Substitutions in a nanobody designed against a RelE/ParE family toxin

The target is a RelE/ParE family toxin from a type II toxin-antitoxin system. The modelled site is a mostly helical surface, bordered by a short strand, that mixes hydrophobic and polar side chains.

Target sequence: MLLVRWRSEALDDLLGITTYIAQFDEMAALKVQARIEASVMSLVEHPFLGRPGRRAGTRELLAHPNYLVIYAVGPDTIEVTSVVHTRREYP

Starting nanobody sequence: QVQLQESGGGLVQPGGSLRLSCAASGTIFSLTPAGWYRQAPGKERELVASIFILGSTYYAESVEGRFTISRDNVKNTLYLQMNSLKPEDTAMYYCRDFIKGSWGQGTQVTVSS

In silico complex, binder last:
């Protein structure tokens, strides 16, 4: 069973998104975070659900219409490396 | 207005345990993502543990396996159980509500022989 780990940068991304939205609509912020969390949790059973990412060894999951989760599949882990807006360039 | 009150810090010997508590008003921990940060003298505040809205938890590598974040819906309280404490864990510990962005005043943890 794969474990989900969040890189500190990805946590900062998610928390930044959450706190920004919460300035305008706290319920929307909760819903966005819950939706992203649920999408990441689904990767335990479907680790290749996301499409190949821009960097080798990464994948992209469209966790919300406006947010991509960037992650890597290891032997024992799903590592979430960043959460980015769908219209932003990355890496 | 959110008010967060940390407690449970103190002086403890290496290998000891402490349980930090964060009591809240103006927010509901069972319905909000929240976490614990720490700041040692001369260092930046760092996230130690967090709990997300659906119950997923994250721990900094330095504390994984030793610390446990939890919350009590009845008491509206966030906890940090700290076991196998090391001198490197010495810091001011803060709780935070990630929706409101509020911080508590902090509680000092000192691990020294």
């Amino acid at each position: 069973m794969l474990l989900v780990r969040w890189r500190s940068e990805a946590l900062d991304d998610l928390l930044g998104i959450t706190t920004y939205i919460a300035q305008f609509d706290e319920m929307a912020a909760l819903k966005v975070q819950a939706r992203i969390e649920a999408s990441v949790m689904s990767l335990v059973e479907h680790p290749f659900l996301g499409r190949p990412g821009r960097r080798a060894g990464t994948r992209e999951l469209l966790a919300h219409p406006n947010y991509l989760v960037i992650y890597a599949v290891g032997p024992d882990t799903i590592e979430v490396t960043s959460v980015v807006h769908t219209r932003r360039e990355y890496p | 207005q959110v008010q967060l009150q940390e407690s449970g810090g103190g002086l403890v010997q290496p290998g000891g345990s402490l349980r930090l508590s964060c009591a809240a008003s103006g927010t509901i921990f069972s319905l909000t993502p929240a976490g614990w940060y720490r700041q040692a003298p001369g260092k930046e505040r760092e996230l130690v543990a967090s709990i997300f809205i659906l119950g997923s938890t994250y721990y900094a590598e330095s504390v994984e396996g030793r610390f446990t974040i939890s919350r009590d819906n009845v008491k509206n309280t966030l906890y940090l159980q700290m076991n196998s404490l090391k001198p490197e864990d010495t810091a001011m510990y803060y709780c935070r509500d990630f929706i409101k962005g509020s911080w508590g005043q902090g509680t000092q943890v000192t691990v020294s022989s």

All structures and effects on binding are computational predictions, not measurements. Numbering is sequential along each chain and follows no antibody scheme. Each candidate is made from, and compared with, the baseline, meaning the best design so far. Substituted residues always belong to the binder.

Candidate 1 is p.Leu54Ala + p.Phe98Leu. In CDR2, Leu54 lies against target Ala34, Glu37, Ala38 and Met41; in CDR3, Phe98 meets target Leu15. With these substitutions, the binder's predicted hold loosens greatly. Leu98 still reaches Leu15, but Ala54 keeps only Glu37, so lost hydrophobic coverage of the helix may contribute.

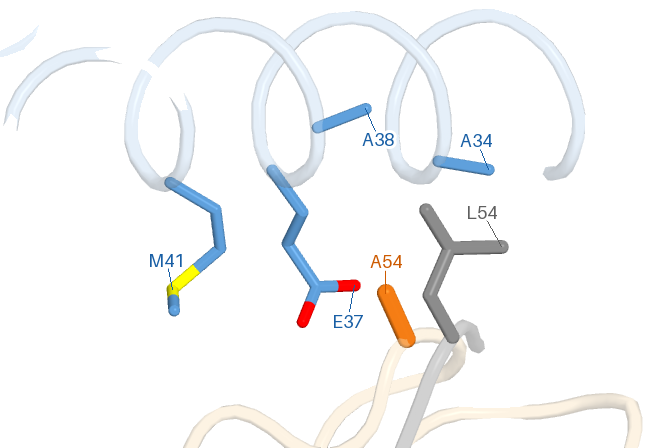
Binder p.Leu54Ala (old side chain gray, new orange) beside target Ala34, Glu37, Ala38 and Met41 (blue). Dashes in these pictures mark polar contacts in a single prediction; the text counts only contacts that most of the models share.

Candidate 2 alters CDR2 by p.Phe52Leu + p.Ile53Ala. Phe52 touches target Trp6, Leu11, Leu14 and Glu37, and Ile53 touches target Leu30 and Ala34. The modelled grip is greatly tightened, and this design becomes the baseline. Leu52 meets target Leu11, Gln33 and Glu37, while Ala53 retains backbone hydrogen bonds to the last two. Smaller side chains may seat the loop better, though neither substitution is tested alone.

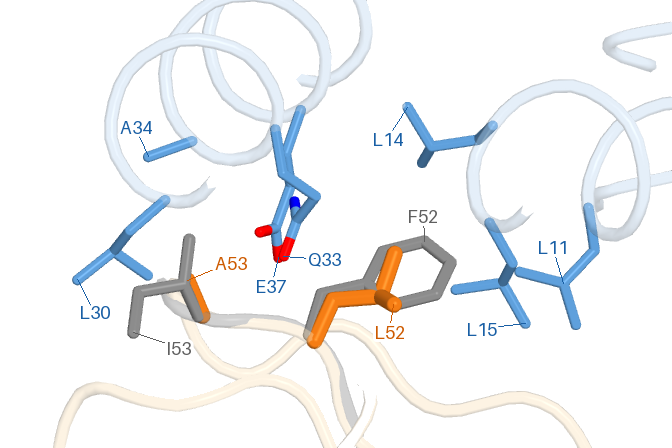
Binder p.Phe52Leu + p.Ile53Ala near target Leu11, Leu30, Gln33 and Glu37.

Candidate 3 carries p.Leu54Val + p.Ile99Phe. Leu54 covers the target helix around Ala38, and Ile99 of CDR3 contacts target Glu26, Ala29 and Leu30. This variant's computed grip loosens sharply. Phe99 trades target Ala29 for Ala22, Val54 makes no lasting contact, and binder residues 53 to 55 lose their backbone bonds to target Glu37, suggesting an unseated loop.

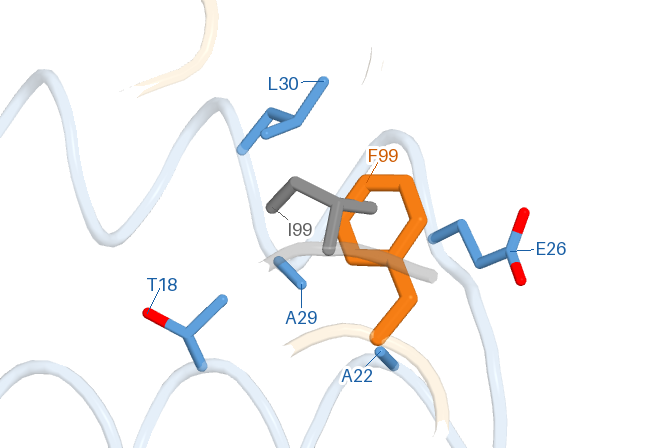
Binder p.Ile99Phe near target Ala22, Glu26, Ala29 and Leu30.

Candidate 4, p.Leu54Thr + p.Phe98Tyr, puts hydroxyls where the binder meets the target's Ala34 to Met41 stretch and Leu15. With this pair, the predicted hold loosens. Thr54 hydrogen-bonds to target Glu37, and the Tyr98 backbone to target Thr19. These gains probably fail to offset reduced hydrophobic contact and lost CDR2 backbone bonds to Glu37.

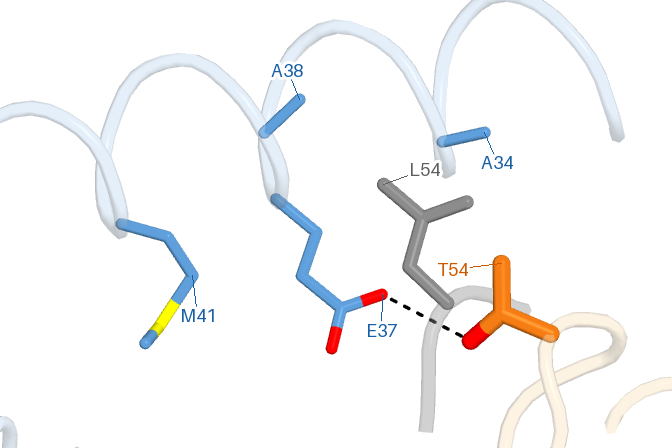
Binder p.Leu54Thr near target Ala34, Glu37, Ala38 and Met41.

Candidate 5 alters the binder by p.Leu31Ile + p.Ile99Leu. Leu31 of CDR1 grazes target Leu30, while Ile99 rests against target Glu26, Ala29 and Leu30. The expected grip is loosened. Ile31 engages Leu30 more fully, and Leu99, like Phe99, exchanges target Ala29 for Ala22. Isoleucine's branching may fit this patch better.

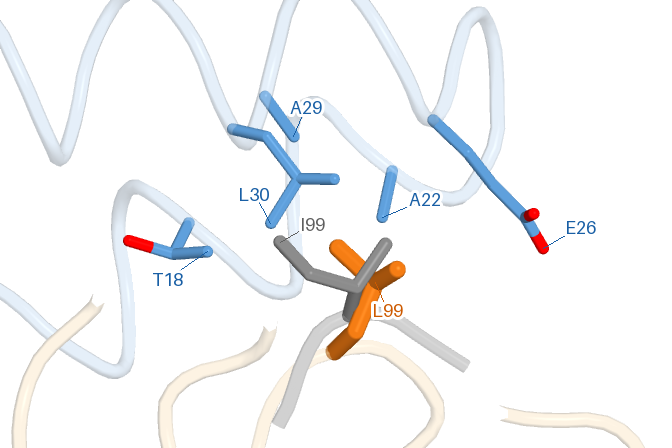
Binder p.Ile99Leu near target Ala22, Glu26, Ala29 and Leu30.

Candidate 6 is p.Leu52Phe + p.Gly55Leu. Leu52 contacts target Leu11, Gln33 and Glu37, and the Gly55 backbone bonds to that glutamate. The variant's modelled grip loosens markedly. Phe52 adds target Leu14, but Leu55 loses the backbone bond and binder Leu54 leaves target Met41. Extra bulk at either position may distort the loop.

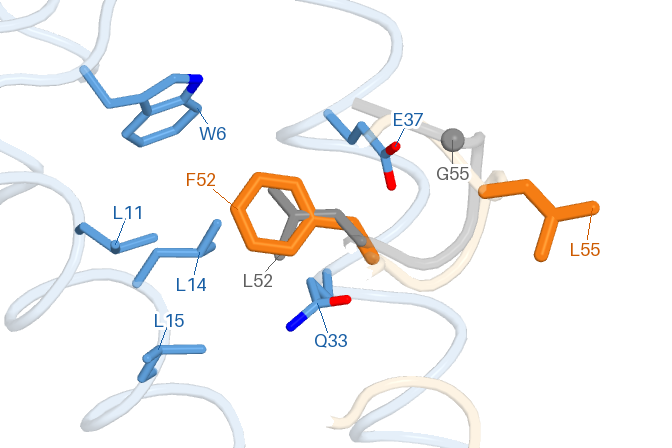
Binder p.Leu52Phe + p.Gly55Leu near target Leu11, Leu14, Gln33 and Glu37.

Candidate 7 is p.Ser50Arg + p.Tyr58Ser, both in CDR2. Ser50 skims target Leu11, and Tyr58 lies against target Ser8 and Leu11. With these changes, the computed hold loosens. Arg50 contacts target Leu11 and Leu15 and forms a salt bridge with Asp12, but Ser58 hardly reaches the target. Losing the aromatic ring may outweigh the new charge pair.

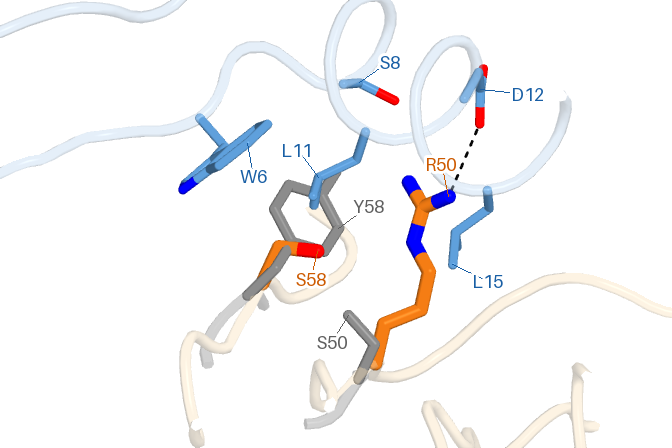
Binder p.Ser50Arg + p.Tyr58Ser near target Ser8, Leu11, Asp12 and Leu15.

Candidate 8 alters the binder by p.Ser56Ala + p.Tyr58Ser. Ser56 bonds to target Glu37 through both backbone and hydroxyl, while Tyr58 covers target Ser8 and Leu11. The predicted grip is greatly loosened. Ala56 keeps the backbone bond, and Ser58 only brushes target Trp6 and Leu11. Both side chains shrink, apparently with little compensation.

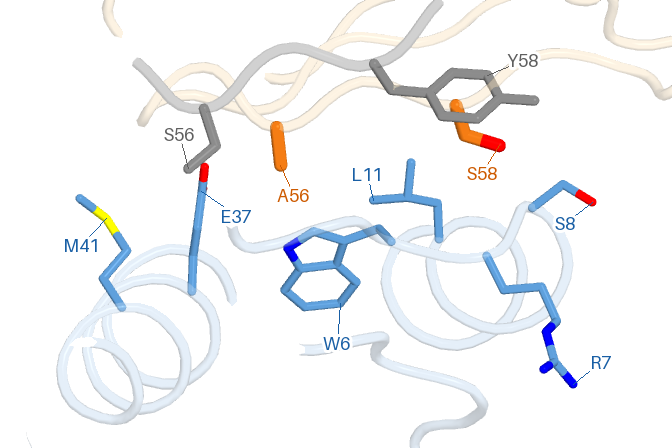
Binder p.Ser56Ala + p.Tyr58Ser near target Trp6, Ser8, Leu11 and Glu37.

Candidate 9, p.Ser56Tyr + p.Phe98Leu, replaces the serine bonded to target Glu37 and the ring against target Leu15. This variant's modelled grip tightens, and both substitutions join the baseline. Tyr56 gives up the serine's hydrogen bonds but lies along target Glu37 and Met41. Leu98 contacts target Leu11 and Leu15, and its backbone bonds to Gln33. Binder Tyr58 now reaches the target strand and bonds to Glu37. Broader nonpolar contact may explain the gain, which cannot be assigned to either substitution alone.

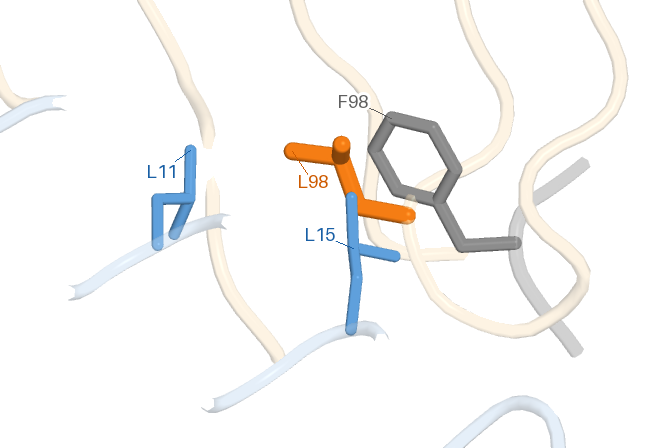
Binder p.Phe98Leu near target Leu11 and Leu15.

Candidate 10 is p.Leu52Val + p.Tyr58Gln. Leu52 now touches target Trp6, Leu11, Gln33 and Glu37, and Tyr58 spans target Val4, Trp6, Glu37 and Met41. With this pair, the predicted hold loosens drastically. The binder cannot be placed reliably, so no contacts are available to explain the result.

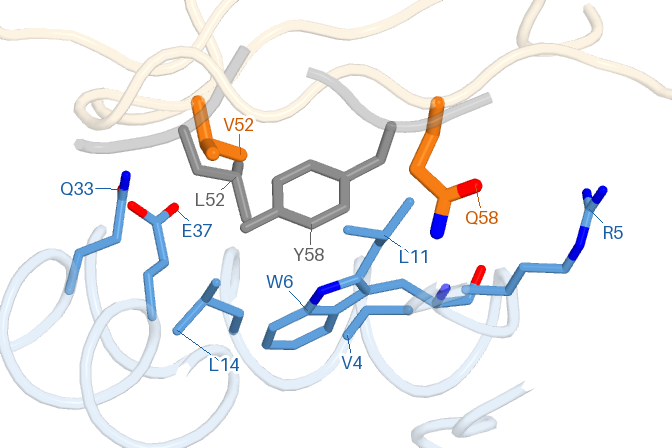
Binder p.Leu52Val + p.Tyr58Gln with target Val4, Trp6, Leu11 and Glu37.

Candidate 11 alters CDR2 by p.Leu54Val + p.Tyr59Trp. Leu54 meets target Ala34, Glu37 and Ala38, and the Tyr59 backbone bonds to target Arg5. The computed grip is loosened. Val54 keeps leucine's partners, whereas Trp59 loses Arg5. A disturbed strand contact may contribute, although valine's shorter reach could also matter.

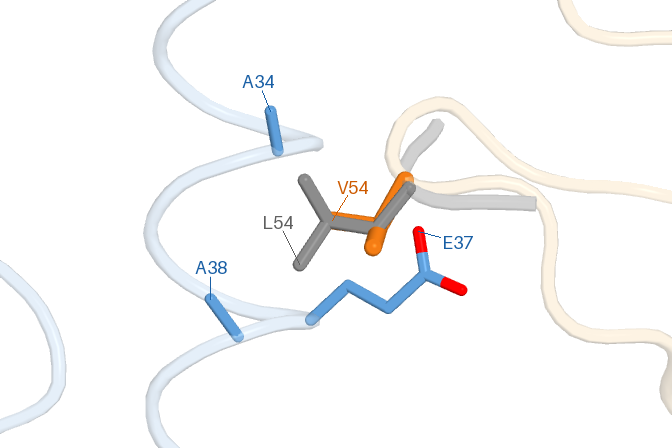
Binder p.Leu54Val near target Ala34, Glu37 and Ala38.

Candidate 12 carries p.Pro33Ile + p.Gly55His. Pro33 of CDR1 rests against target Leu30 and Gln33, and Gly55 now only grazes target Glu37. The variant's expected grip loosens greatly. Both new residues keep those partners, but the binder shifts and its Tyr58 loses target Val4 and the bond to Glu37. Proline and glycine may be important for loop shape.

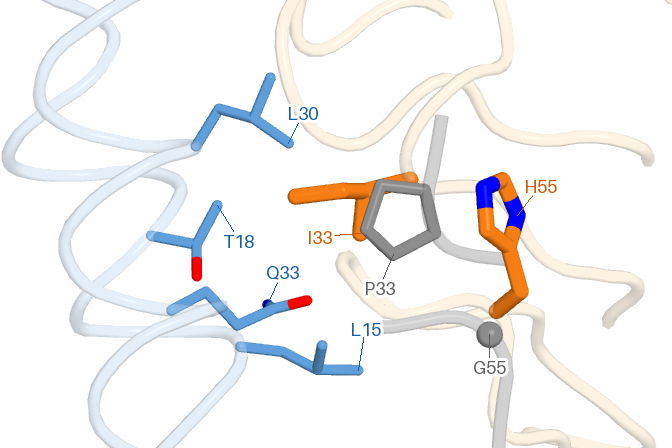
Binder p.Pro33Ile + p.Gly55His with target Leu15, Thr18, Leu30 and Gln33.

Candidate 13 is p.Ala53Gly + p.Gly101Ala. Ala53 nestles among target Leu30, Gln33 and Ala34, while Gly101 of CDR3 skims target Leu15 and Thr19. With these substitutions, the modelled hold loosens sharply. The binder shifts, Gly53 keeps only its backbone bonds, and Ala101 has no stable partner. Removing the methyl at 53 may leave a gap and a more flexible loop.

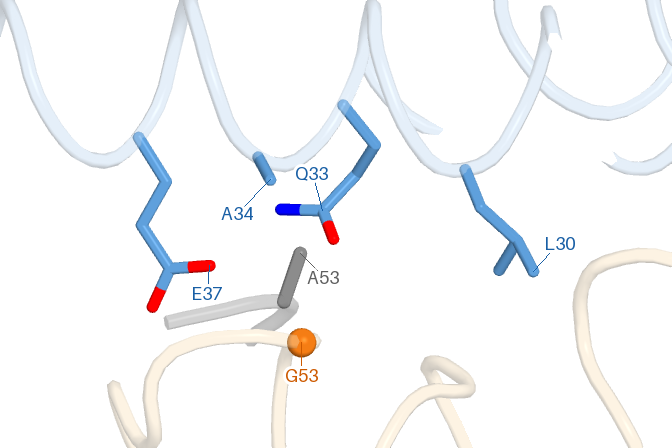
Binder p.Ala53Gly near target Leu30, Gln33, Ala34 and Glu37.

Candidate 14 alters the binder by p.Tyr58Arg + p.Gly101Asp. Tyr58 bridges the target strand and Glu37, and Gly101 lies near target Leu15 and Thr19. The predicted grip is greatly loosened. No dependable bound arrangement emerges, so a penalty for placing charges beside hydrophobic surfaces is only a conjecture.

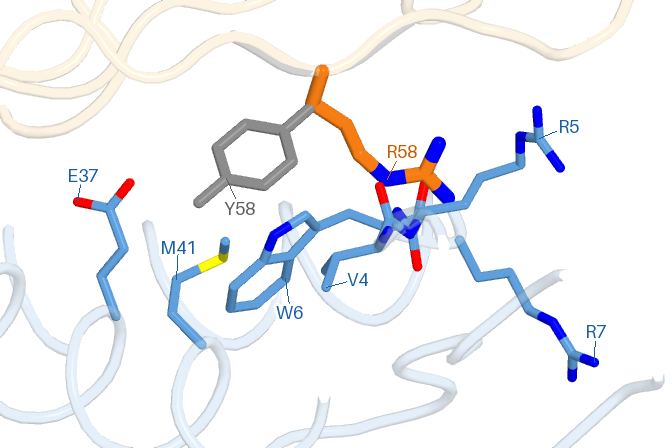
Binder p.Tyr58Arg, overlaid on the baseline pose, near target Val4, Trp6, Glu37 and Met41.

Candidate 15 is p.Tyr59Phe + p.Arg96Ile. The Tyr59 backbone bonds to target Arg5, and Arg96 of CDR3 leans against target Leu15. This variant's computed grip loosens. Neither new residue maintains contact, and binder Ile99 loses target Thr18. Isoleucine may lack arginine's reach; why Phe59 loses a backbone bond is unclear.

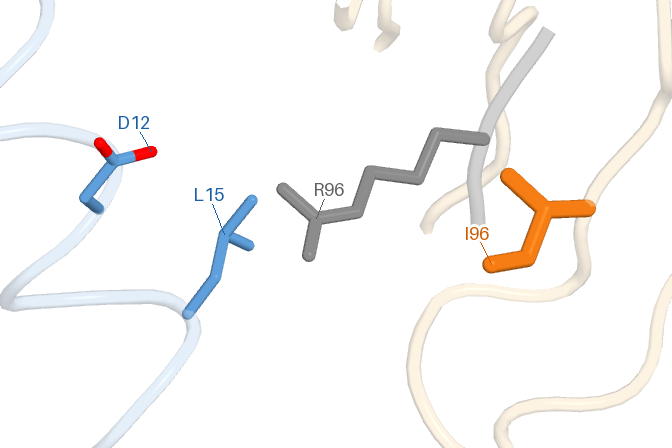
Binder p.Arg96Ile near target Asp12 and Leu15.

Candidate 16 is p.Gly55Lys + p.Tyr58Leu. Gly55 brushes target Glu37, while Tyr58 bonds to it and covers target Val4, Trp6 and Met41. With this pair, the predicted hold loosens markedly. Lys55 forms no salt bridge, Leu58 reaches only target Trp6 and Leu11, and binder Leu52 loses much of its contact. Leucine probably cannot replace tyrosine's ring and hydroxyl, and lysine may strain the loop.

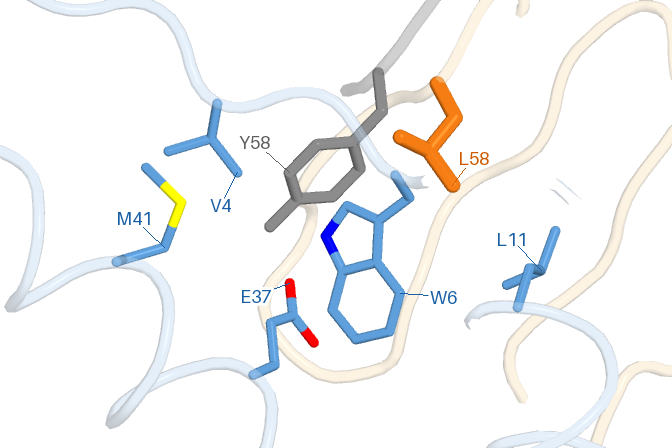
Binder p.Tyr58Leu near target Val4, Trp6, Leu11, Glu37 and Met41.

The best design overall is candidate 9, which carries p.Phe52Leu + p.Ile53Ala + p.Ser56Tyr + p.Phe98Leu and is predicted to bind far better than the starting nanobody.

Final sequence: QVQLQESGGGLVQPGGSLRLSCAASGTIFSLTPAGWYRQAPGKERELVASILALGYTYYAESVEGRFTISRDNVKNTLYLQMNSLKPEDTAMYYCRDLIKGSWGQGTQVTVSS

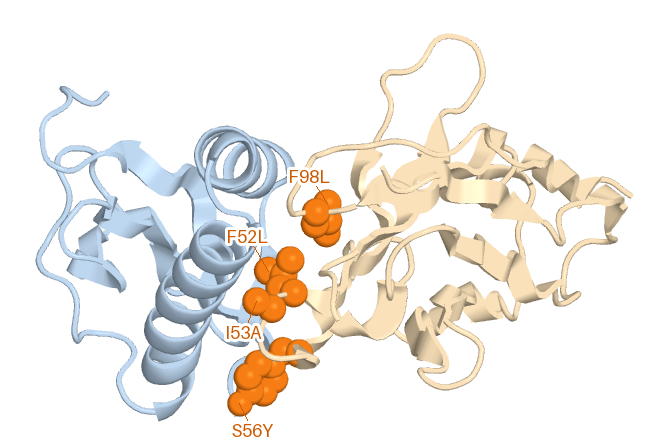
The final complex, with the target pale blue, the binder pale orange and substituted side chains as orange spheres.

The predictions favor a binder whose CDR2 fits closely around target Glu37, offering backbone hydrogen bonds from positions 53 and 54 while covering the neighboring hydrophobic surface. The preferred binder residues are mid-sized leucines at 52 and 54, a small alanine at 53, glycine at 55, and tyrosines at 56 and 58, the latter linking the target's strand and helix. In CDR3, Leu98 covers target Leu11 and Leu15, and Ile99 fits among target Thr18, Ala29 and Leu30. Binder Pro33, Tyr59 and Arg96 add support, while Glu64 and Lys100, never varied, form salt bridges with target Arg5 and Glu26, respectively.

Because substitutions come in pairs, each positional preference is an inference. Within that limit, the predictions argue against shortening Leu54, removing the side chain at 53, adding bulk at 55, replacing Tyr58 or Ile99, and gaining a polar contact at the expense of hydrophobic fit.